# Side-chain changes in a minibinder for a Sphingomonas Vgr related protein

The starting design is a 75-residue helical minibinder, modelled against a Vgr related protein from Sphingomonas (the target sequence may be just one domain of it).

Target: MRERPPATPRHRPLSPGETAMLRGVFGEGIDYGRVRIHARRWWFVFPGDRPMAPNGHAYFPGDTHVPDFAAPGVPLWRKAGFVHEGTHLFQWYGLKQWVWVRGPFQRNYDYRLEPGKPFTRYGLEQMGMIAQHYFTLANGGRIPLPYTLADYAPLLPLT

Starting design: DFEFMGNMENPEYVKKFFESEYGKRYMKDMRRQMKIMKKTGDEEMREEFLEQVEDYPDLIKEKFLKAYREVFEEE

Backbone model:
């Protein structure tokens, strides 16, 4: 008899594995117990077909949601995308930033690592891409930039 | 330790946001989304909005709830 897939709740807390995965990157910069994961779009962005973490919670509409992003069967690119959204949780809880307030200059995903520049001095989406790429490299994946894992060591993980 | 500029717990930053052109456009777009929500009868989305707003700092909460009342209590 096939094991039934887990129910997809309206929203759910972080799993223990998801918490450990994000804590490995962001340390205590996120109030993990308050985070809720939603399997639907955020009401404010319409139409919403992309993952978002605008307000201290994360939204994974449609087939972007996974019951546990830390599960062994989840491919690395999905885990890395989850870490990207985790960066916006860190921005909300750790930096007290209004993540959902996005001016034109905060839509930049492209970055260059600058010697001596700390993680939190990069732009809103640049930080997300840095964390995503760091996590990818730390777990044996490849990224579309010439950087190595050692290049990210001054930035992540947060202590 | 991180020093943050313009965070949501700073009342002066919050006031400047709502007075800014970006803040005004944001609130206009939010009212538009609320009208869509009312028109479509998306009760689940409405409940999520009301749940989320309870976690916001008081000044932000008041602004959002005022906009909500203006849309949902009109007509």
């Amino acid at each position: 008899m096939r094991e039934r897939p887990p129910a997809t709740p309206r929203h759910r807390p972080l799993s223990p594995g998801e918490t450990a995965m994000l804590r490995g990157v962001f340390g205590e910069g996120i109030d993990y117990g308050r985070v809720r994961i939603h399997a639907r779009r955020w009401w404010f962005v319409f139409p919403g077909d992309r993952p978002m973490a605008p307000n201290g919670h994360a939204y994974f509409p449609g087939d972007t949601h996974v019951p546990d992003f830390a599960a062994p069967g989840v491919p690395l690119w999905r885990k890395a995308g989850f870490v990207h959204e985790g960066t916006h949780l860190f921005q909300w809880y750790g930096l007290k930033q209004w993540v959902w307030v996005r001016g034109p200059f905060q839509r930049n995903y492209d970055y260059r690592l600058e010697p001596g520049k700390p993680f939190t001095r990069y732009g809103l989406e640049q930080m997300g891409m840095i964390a995503q790429h760091y996590f990818t490299l730390a777990n044996g994946g490849r990224i579309p930039l010439p950087y190595t894992l050692a290049d990210y060591a001054p930035l992540l993980p947060l202590t | 330790d991180f020093e943050f500029m313009g965070n949501m717990e700073n009342p002066e930053y919050v006031k400047k946001f709502f007075e800014s052109e970006y803040g005004k456009r944001y609130m206009k777009d939010m009212r538009r989304q609320m009208k869509i929500m009312k028109k479509t009868g998306d009760e689940e989305m409405r409940e999520e909005f009301l749940e989320q707003v309870e976690d916001y700092p008081d000044l932000i909460k008041e602004k959002f709830l005022k906009a909500y009342r203006e849309v949902f209590e009109e007509e």

The binder sits mostly against target loops. Its second helix lies over the target's Trp43 and Phe44, while its opening loop and first helix meet the target's Lys96 and Trp98. Its third helix faces a more polar patch of the target, including Arg10, His38, Arg40, Asn55 and Tyr59.

All structures and binding outcomes here are computed estimates, and none has been measured. Each mutant is compared with the parent sequence, meaning the best design up to that point. Changes are always made in the binder.

1. Q: Asp29, in the second helix, grazes the target's Phe44. Is the predicted effect of Asp29 to Leu on affinity enhancing, neutral or detrimental? A: Probably detrimental. The mutant cannot be placed reliably on the target. Leucine might seem a natural neighbour for an aromatic ring, and the contacts do not explain why it fails to help.

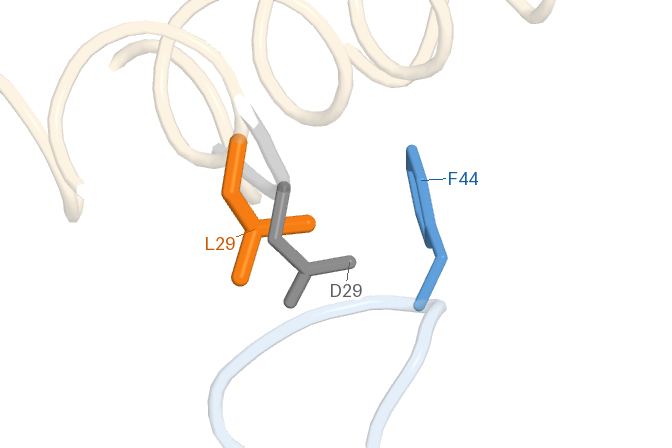
Asp29 to Leu beside the target's Phe44, with the old side chain gray, the new one orange and target residues blue. The close-ups each come from a single predicted structure, whose polar contacts are dashed; only those that persist from model to model count as bonds in the text.

2. Q: Glu51, in the third helix, lightly brushes the target's His11. Is Glu51 to Ser predicted to raise, lower or preserve binding? A: Lower it. No dependable binding arrangement emerges. Serine is shorter, uncharged and less inclined to form a helix, and any of those differences could matter.

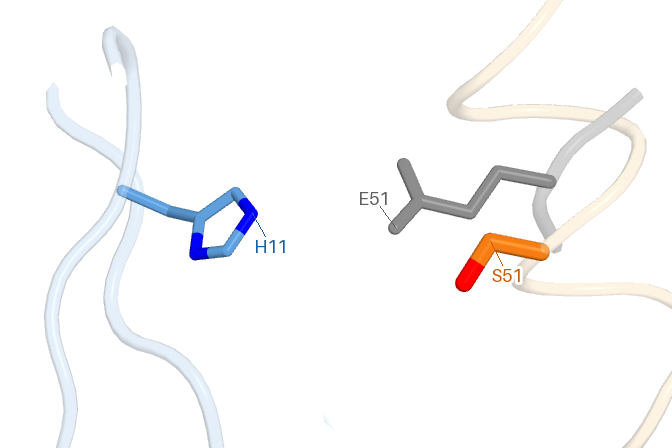
Glu51 to Ser, with the target's His11.

3. Q: Glu48, also in the third helix, rests against the target's His38 and hydrogen bonds to it and to Tyr59. How would you describe the expected impact of Glu48 to Met on binding? A: Negative, most likely. The mutant's position on the target is uncertain. Methionine has similar reach but no carboxylate, so it is presumably a poor match for this polar patch.

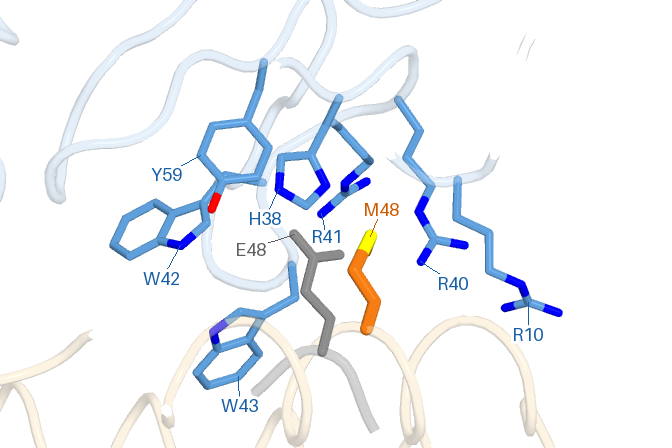
Glu48 to Met among target residues including Arg10, His38 and Tyr59.

4. Q: Glu9, in the opening loop, touches the target's Lys96. Gln52, in the third helix, hydrogen bonds to the target's Trp42, Trp43, Asn55 and Tyr59. How would you classify the predicted effect of Glu9 to Ala with Gln52 to Asn? A: Detrimental. The modelled complex is unreliable. Removing an acid beside a lysine could hurt, as could shortening a well-connected amide, and this pair cannot separate the two.

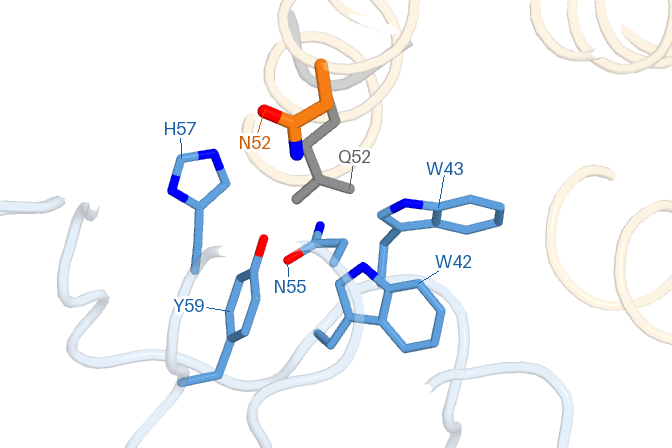
Gln52 to Asn laid onto the parent's pose, near the target's Trp42, Trp43, Asn55 and Tyr59.

5. Q: Gln33, in the second helix, lies against the target's Trp43, Phe44 and Phe46. Does Gln33 to Glu raise, lower or preserve predicted binding? A: It preserves it. The glutamate only skims Trp43 and Phe44, which suggests that close contact here is dispensable. The parent keeps its glutamine.

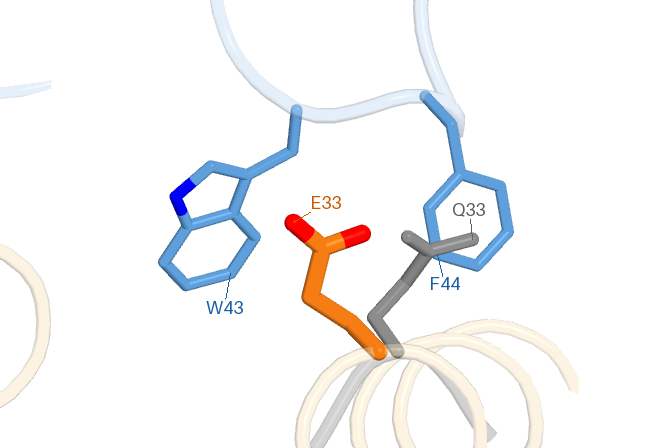
Gln33 to Glu by the target's Trp43 and Phe44, with the old binder laid onto the new pose.

6. Q: Glu44, in the third helix, forms a salt bridge with the target's Arg40 and meets its Arg10 through side-chain contact and a backbone hydrogen bond. Glu48 bonds to the target's His38 and Tyr59. What impact on binding would you expect from Glu44 to Ser with Glu48 to Arg? A: Negative, most likely. No convincing placement is found. Trading acids for a neutral and a positive side chain plausibly sits badly with the target's arginines, though neither change is isolated.

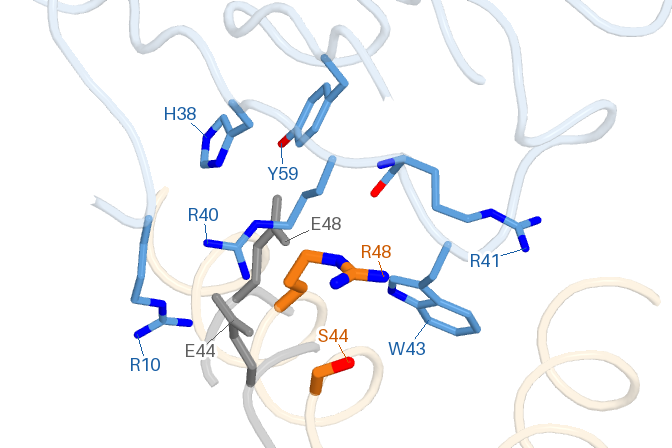
Glu44 to Ser and Glu48 to Arg, with target residues including Arg10, His38, Arg40 and Tyr59.

7. Q: Tyr26, in the second helix, contacts the target's Phe44 and Trp100, while Glu48 bonds to the target's His38 and Tyr59. Is Tyr26 to Val with Glu48 to Asn predicted to be enhancing, neutral or detrimental? A: Detrimental. How the mutant would dock is unclear. It gives up both an aromatic ring and a negative charge, and either loss could be responsible.

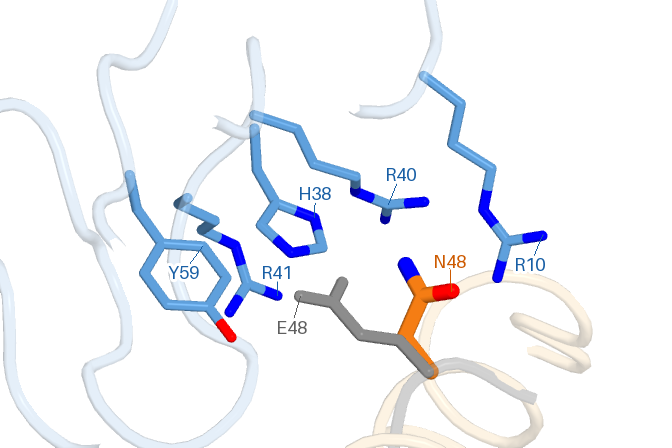
Glu48 to Asn laid onto the parent's pose, near the target's Arg10, His38, Arg40 and Tyr59.

8. Q: Met8, in the opening loop, nestles against the target's Trp92 and Trp98 and shares a backbone-to-backbone hydrogen bond with its Lys96. Should Met8 to Ile raise, lower or preserve modelled binding? A: It preserves it. Isoleucine keeps those interactions and also leans on Lys96. Elsewhere, the binder's Asp29 settles against the target's Phe44, and its Glu51 bonds to the target's His11. Another hydrophobic side chain seems to serve equally well, and Met8 stays.

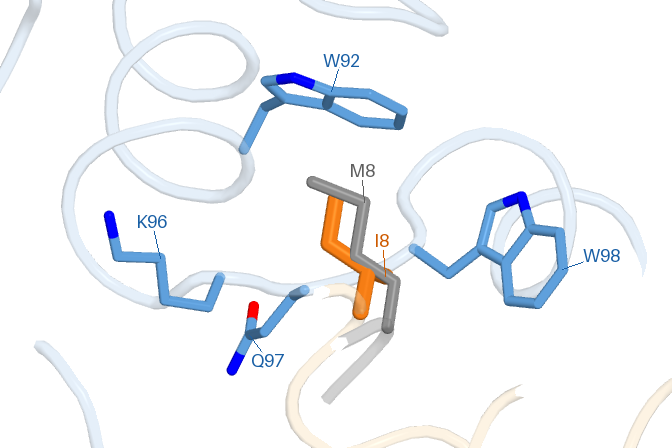
Met8 to Ile, with the target's Trp92, Lys96, Gln97 and Trp98.

9. Q: Phe4, in the opening loop, has no steady target contact, while Met8 meets the target's Trp92, Lys96 and Trp98. What is the expected impact on binding of Phe4 to Pro with Met8 to Leu? A: Negligible, most likely. The proline touches the target's Phe105, and leucine keeps methionine's partners and backbone bond. This again suggests latitude among hydrophobic residues at position 8. Neither change is kept.

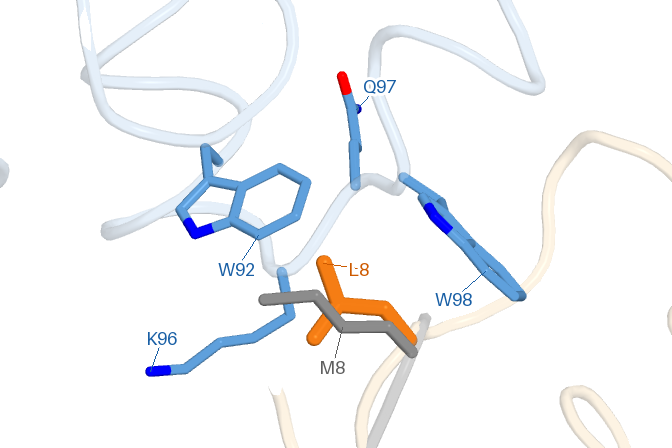
Met8 to Leu, with the target's Trp92, Lys96, Gln97 and Trp98.

10. Q: Phe18, in the first helix, sits against the target's Trp98. How would you classify the predicted effect of Phe18 to His on affinity? A: Neutral. Histidine makes no lasting target contact. The binder's Met8 gains contact with the target's Lys96, and its Met45 loses the target's Arg41. Other binder residues around Trp98 may make this ring expendable, but the parent is unchanged.

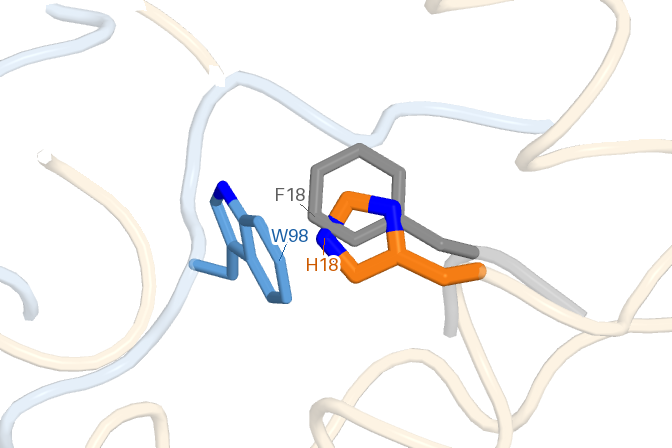
Phe18 to His beside the target's Trp98.

11. Q: Glu48 hydrogen bonds to the target's His38 and Tyr59. Is Glu48 to His predicted to raise, lower or preserve binding? A: Lower it. The mutant finds no well-defined seat on the target. Histidine can form hydrogen bonds, so polarity alone appears insufficient. Like methionine, arginine and asparagine, it lacks a negative charge.

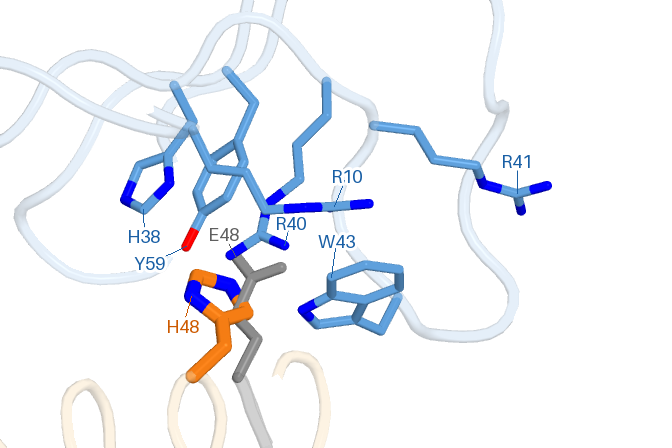
Glu48 to His among target residues including Arg10, His38 and Tyr59.

12. Q: With Glu48 bonded to the target's His38 and Tyr59, how would you describe the expected impact of Glu48 to Asp on binding? A: Positive, and large. Aspartate leaves those partners and lies against the target's Arg10, forming a salt bridge. The binder's Glu51 gains a hydrogen bond to the target's His11, and its Met8 gains contact with the target's Lys96 and Gln97. The likely lesson is that position 48 needs an acid, and the shorter one is better placed for Arg10. This mutant becomes the parent sequence.

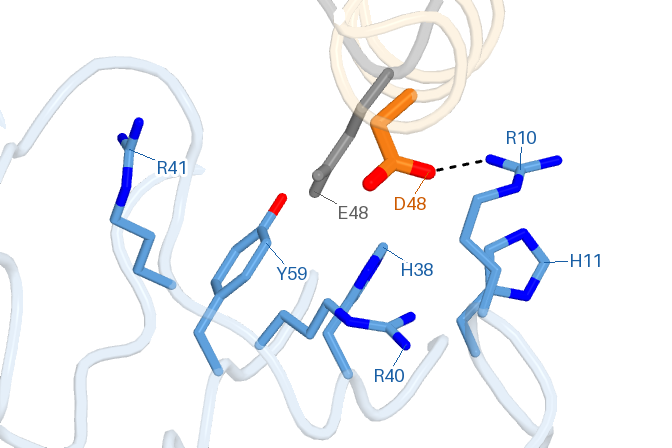
Glu48 to Asp, with target residues including Arg10, His11, His38 and Tyr59.

13. Q: Met30, in the second helix, touches the target's Trp43 and Phe44. Tyr56, in the loop after the third helix, touches the target's Trp92 and Trp98. Is Met30 to Leu with Tyr56 to Phe predicted to be enhancing, neutral or detrimental? A: Strongly detrimental. The binder shifts, putting Leu30 against the target's Phe44 and Phe46, and Phe56 against its Trp42 and Phe44. The binder's Tyr26 and Asp29 also reach Phe46, but its Asn7 and Met8 lose the target's Lys96, backbone bond included. Losing that anchor may explain the drop, though neither change can be singled out.

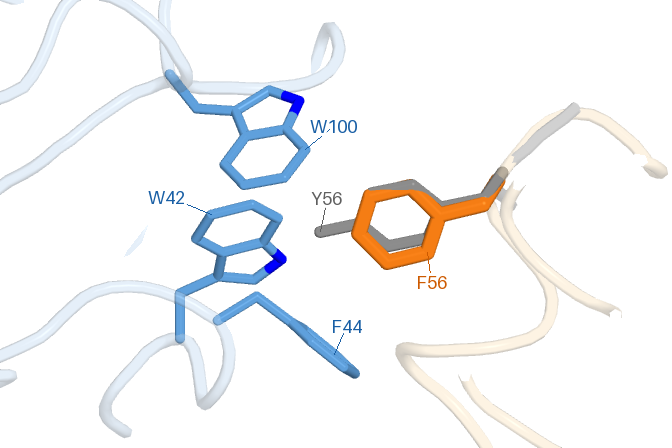
Tyr56 to Phe near the target's Trp42, Phe44 and Trp100, with the old binder laid onto the new pose.

14. Q: Gly6, in the opening loop, makes only glancing contact with the target's Lys96 and Gln97. Does Gly6 to Ser raise, lower or preserve predicted binding? A: It lowers it sharply. No trustworthy arrangement remains. Such light contacts do not account for this, but glycine may permit a backbone shape that the loop needs.

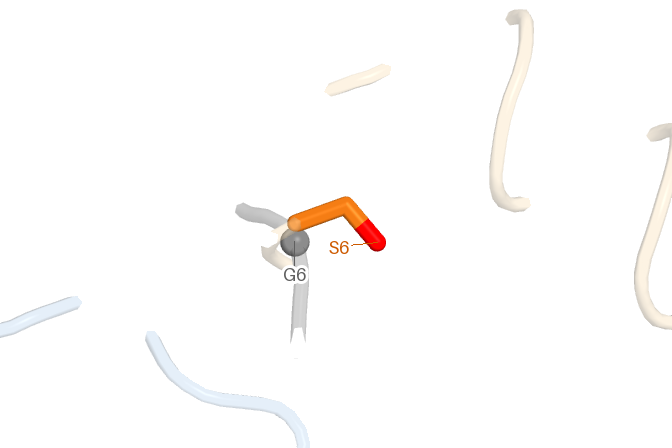
Gly6 to Ser, with no target residue close enough to be drawn.

15. Q: Gln52 now hydrogen bonds to the target's Trp42, Trp43 and Asn55, and Ile60, in the fourth helix, touches the target's Trp98. What impact on binding would you expect from Gln52 to Asn with Ile60 to Leu? A: Negative, most likely. Leu60 keeps Trp98, while Asn52 bonds to the target's Asn55 and Tyr59. The binder's Asp48 also turns to Tyr59 and loses its salt bridge with the target's Arg10, and its Glu9 loses one with the target's Lys96. Those lost pairings may be the cost, whichever change causes them.

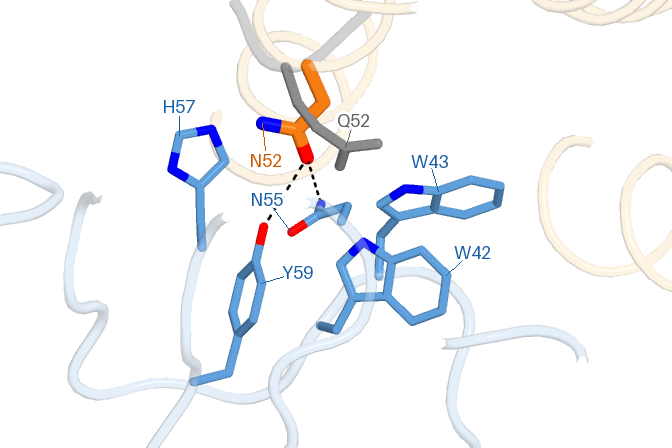
Gln52 to Asn, with target residues including Trp42, Trp43, Asn55 and Tyr59.

16. Q: Asp29 now rests on the target's Phe44, and Gln52 bonds to the target's Trp42, Trp43 and Asn55. How would you classify the predicted effect of Asp29 to Arg with Gln52 to Asp? A: Enhancing. Arg29 stays on Phe44, where its long, positive side chain could suit the aromatic ring. Asp52 bonds to the target's Asn55 and Tyr59, as asparagine does, so those partners alone cannot explain the gain. Its charge may help, and here the binder's Asp48 keeps its salt bridge with the target's Arg10. Credit belongs to the pair, and both changes enter the parent sequence.

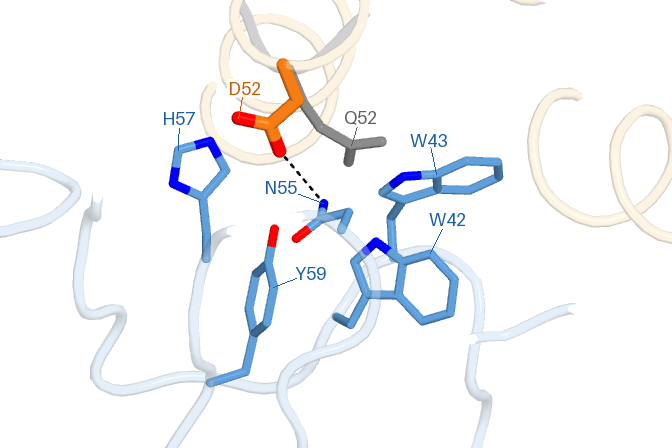
Gln52 to Asp, with target residues including Trp42, Trp43, Asn55 and Tyr59.

17. Q: Tyr22, in the second helix, touches the target's Val101 and hydrogen bonds to the backbone of its Arg102. Is Tyr22 to Leu predicted to raise, lower or preserve binding? A: Lower it, by a wide margin. Leucine contacts the target's Phe105 instead. It has neither the ring nor the hydroxyl, so it probably cannot hold this target loop as tyrosine does.

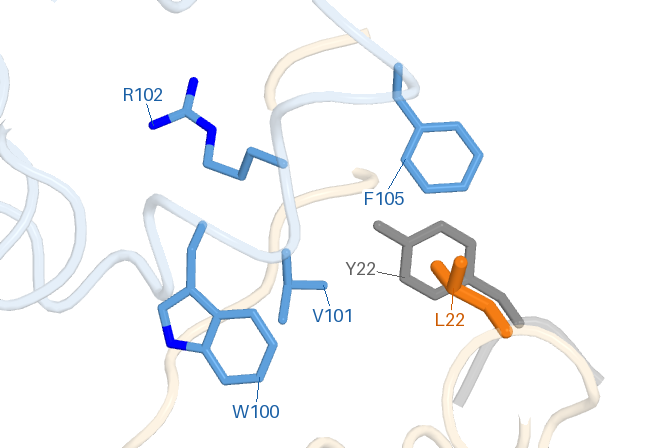
Tyr22 to Leu, with the target's Trp100, Val101, Arg102 and Phe105.

18. Q: Phe4 now lies against the target's Arg102 and Gly103, and Asn7, in the same binder loop, touches the target's Lys96. What is the expected impact on binding of Phe4 to Pro with Asn7 to Asp? A: Negative, most likely. Pro4 meets the target's Phe105 instead, and Asp7 stays by Lys96 without forming a salt bridge. Proline is tolerated in mutant 9, where Phe4 has no steady partner to lose. The cost here could come from its lost contacts or from the new aspartate.

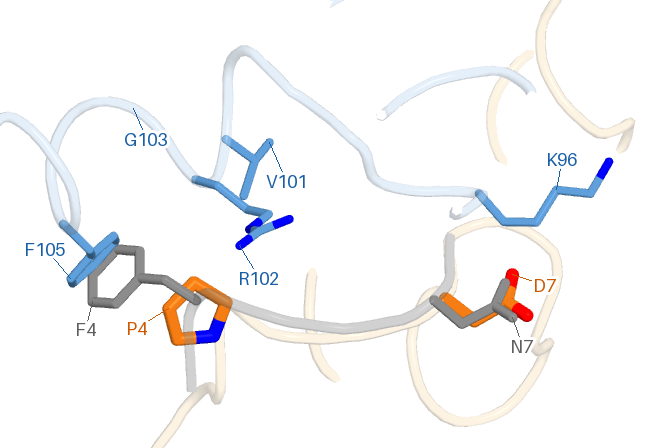
Phe4 to Pro and Asn7 to Asp, with target residues including Lys96, Arg102, Gly103 and Phe105.

The best design overall is mutant 16, which carries Asp29 to Arg, Glu48 to Asp and Gln52 to Asp. Its interface is modelled with confidence, and it is predicted to bind far better than the starting design.

Final design: DFEFMGNMENPEYVKKFFESEYGKRYMKRMRRQMKIMKKTGDEEMREDFLEDVEDYPDLIKEKFLKAYREVFEEE

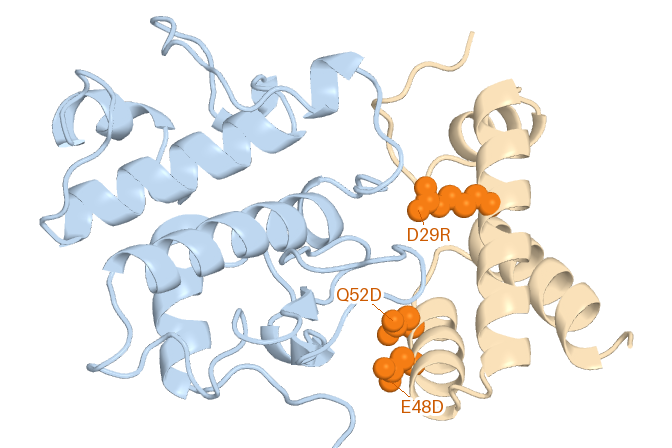
The whole final complex, with the target pale blue, the binder pale orange and the side chains that differ from the start as orange spheres.

For this target, the predictions favor an acidic third helix facing its Arg10. Binder residues Glu47, Asp48 and Glu51 all form salt bridges there, with aspartate at 48 the clearest single gain. They also favor the binder's Asp52, bonded to the target's Asn55 and Tyr59, in combination with Arg29 against the target's Phe44.

The target's aromatic loops take largely hydrophobic partners. The binder's Met30, Met34, Met37, Met45 and Phe49 surround Trp43, while its Met8, Phe17, Ile60 and Phe64 meet Trp98, though most of these are never varied. Position 8 accepts methionine, isoleucine or leucine, each keeping the backbone bond to the target's Lys96. The predictions favor retaining the binder's Gly6 and Tyr22, while positions 18 and 33 look more forgiving.

They argue against removing the acid at binder position 48, against serine at 6 or 51, and against leucine at 22 and probably at 29. Asparagine at 52 fares poorly in both pairings tried, and even the mild-looking combination of Leu30 and Phe56 is predicted to shift the binder and weaken binding greatly.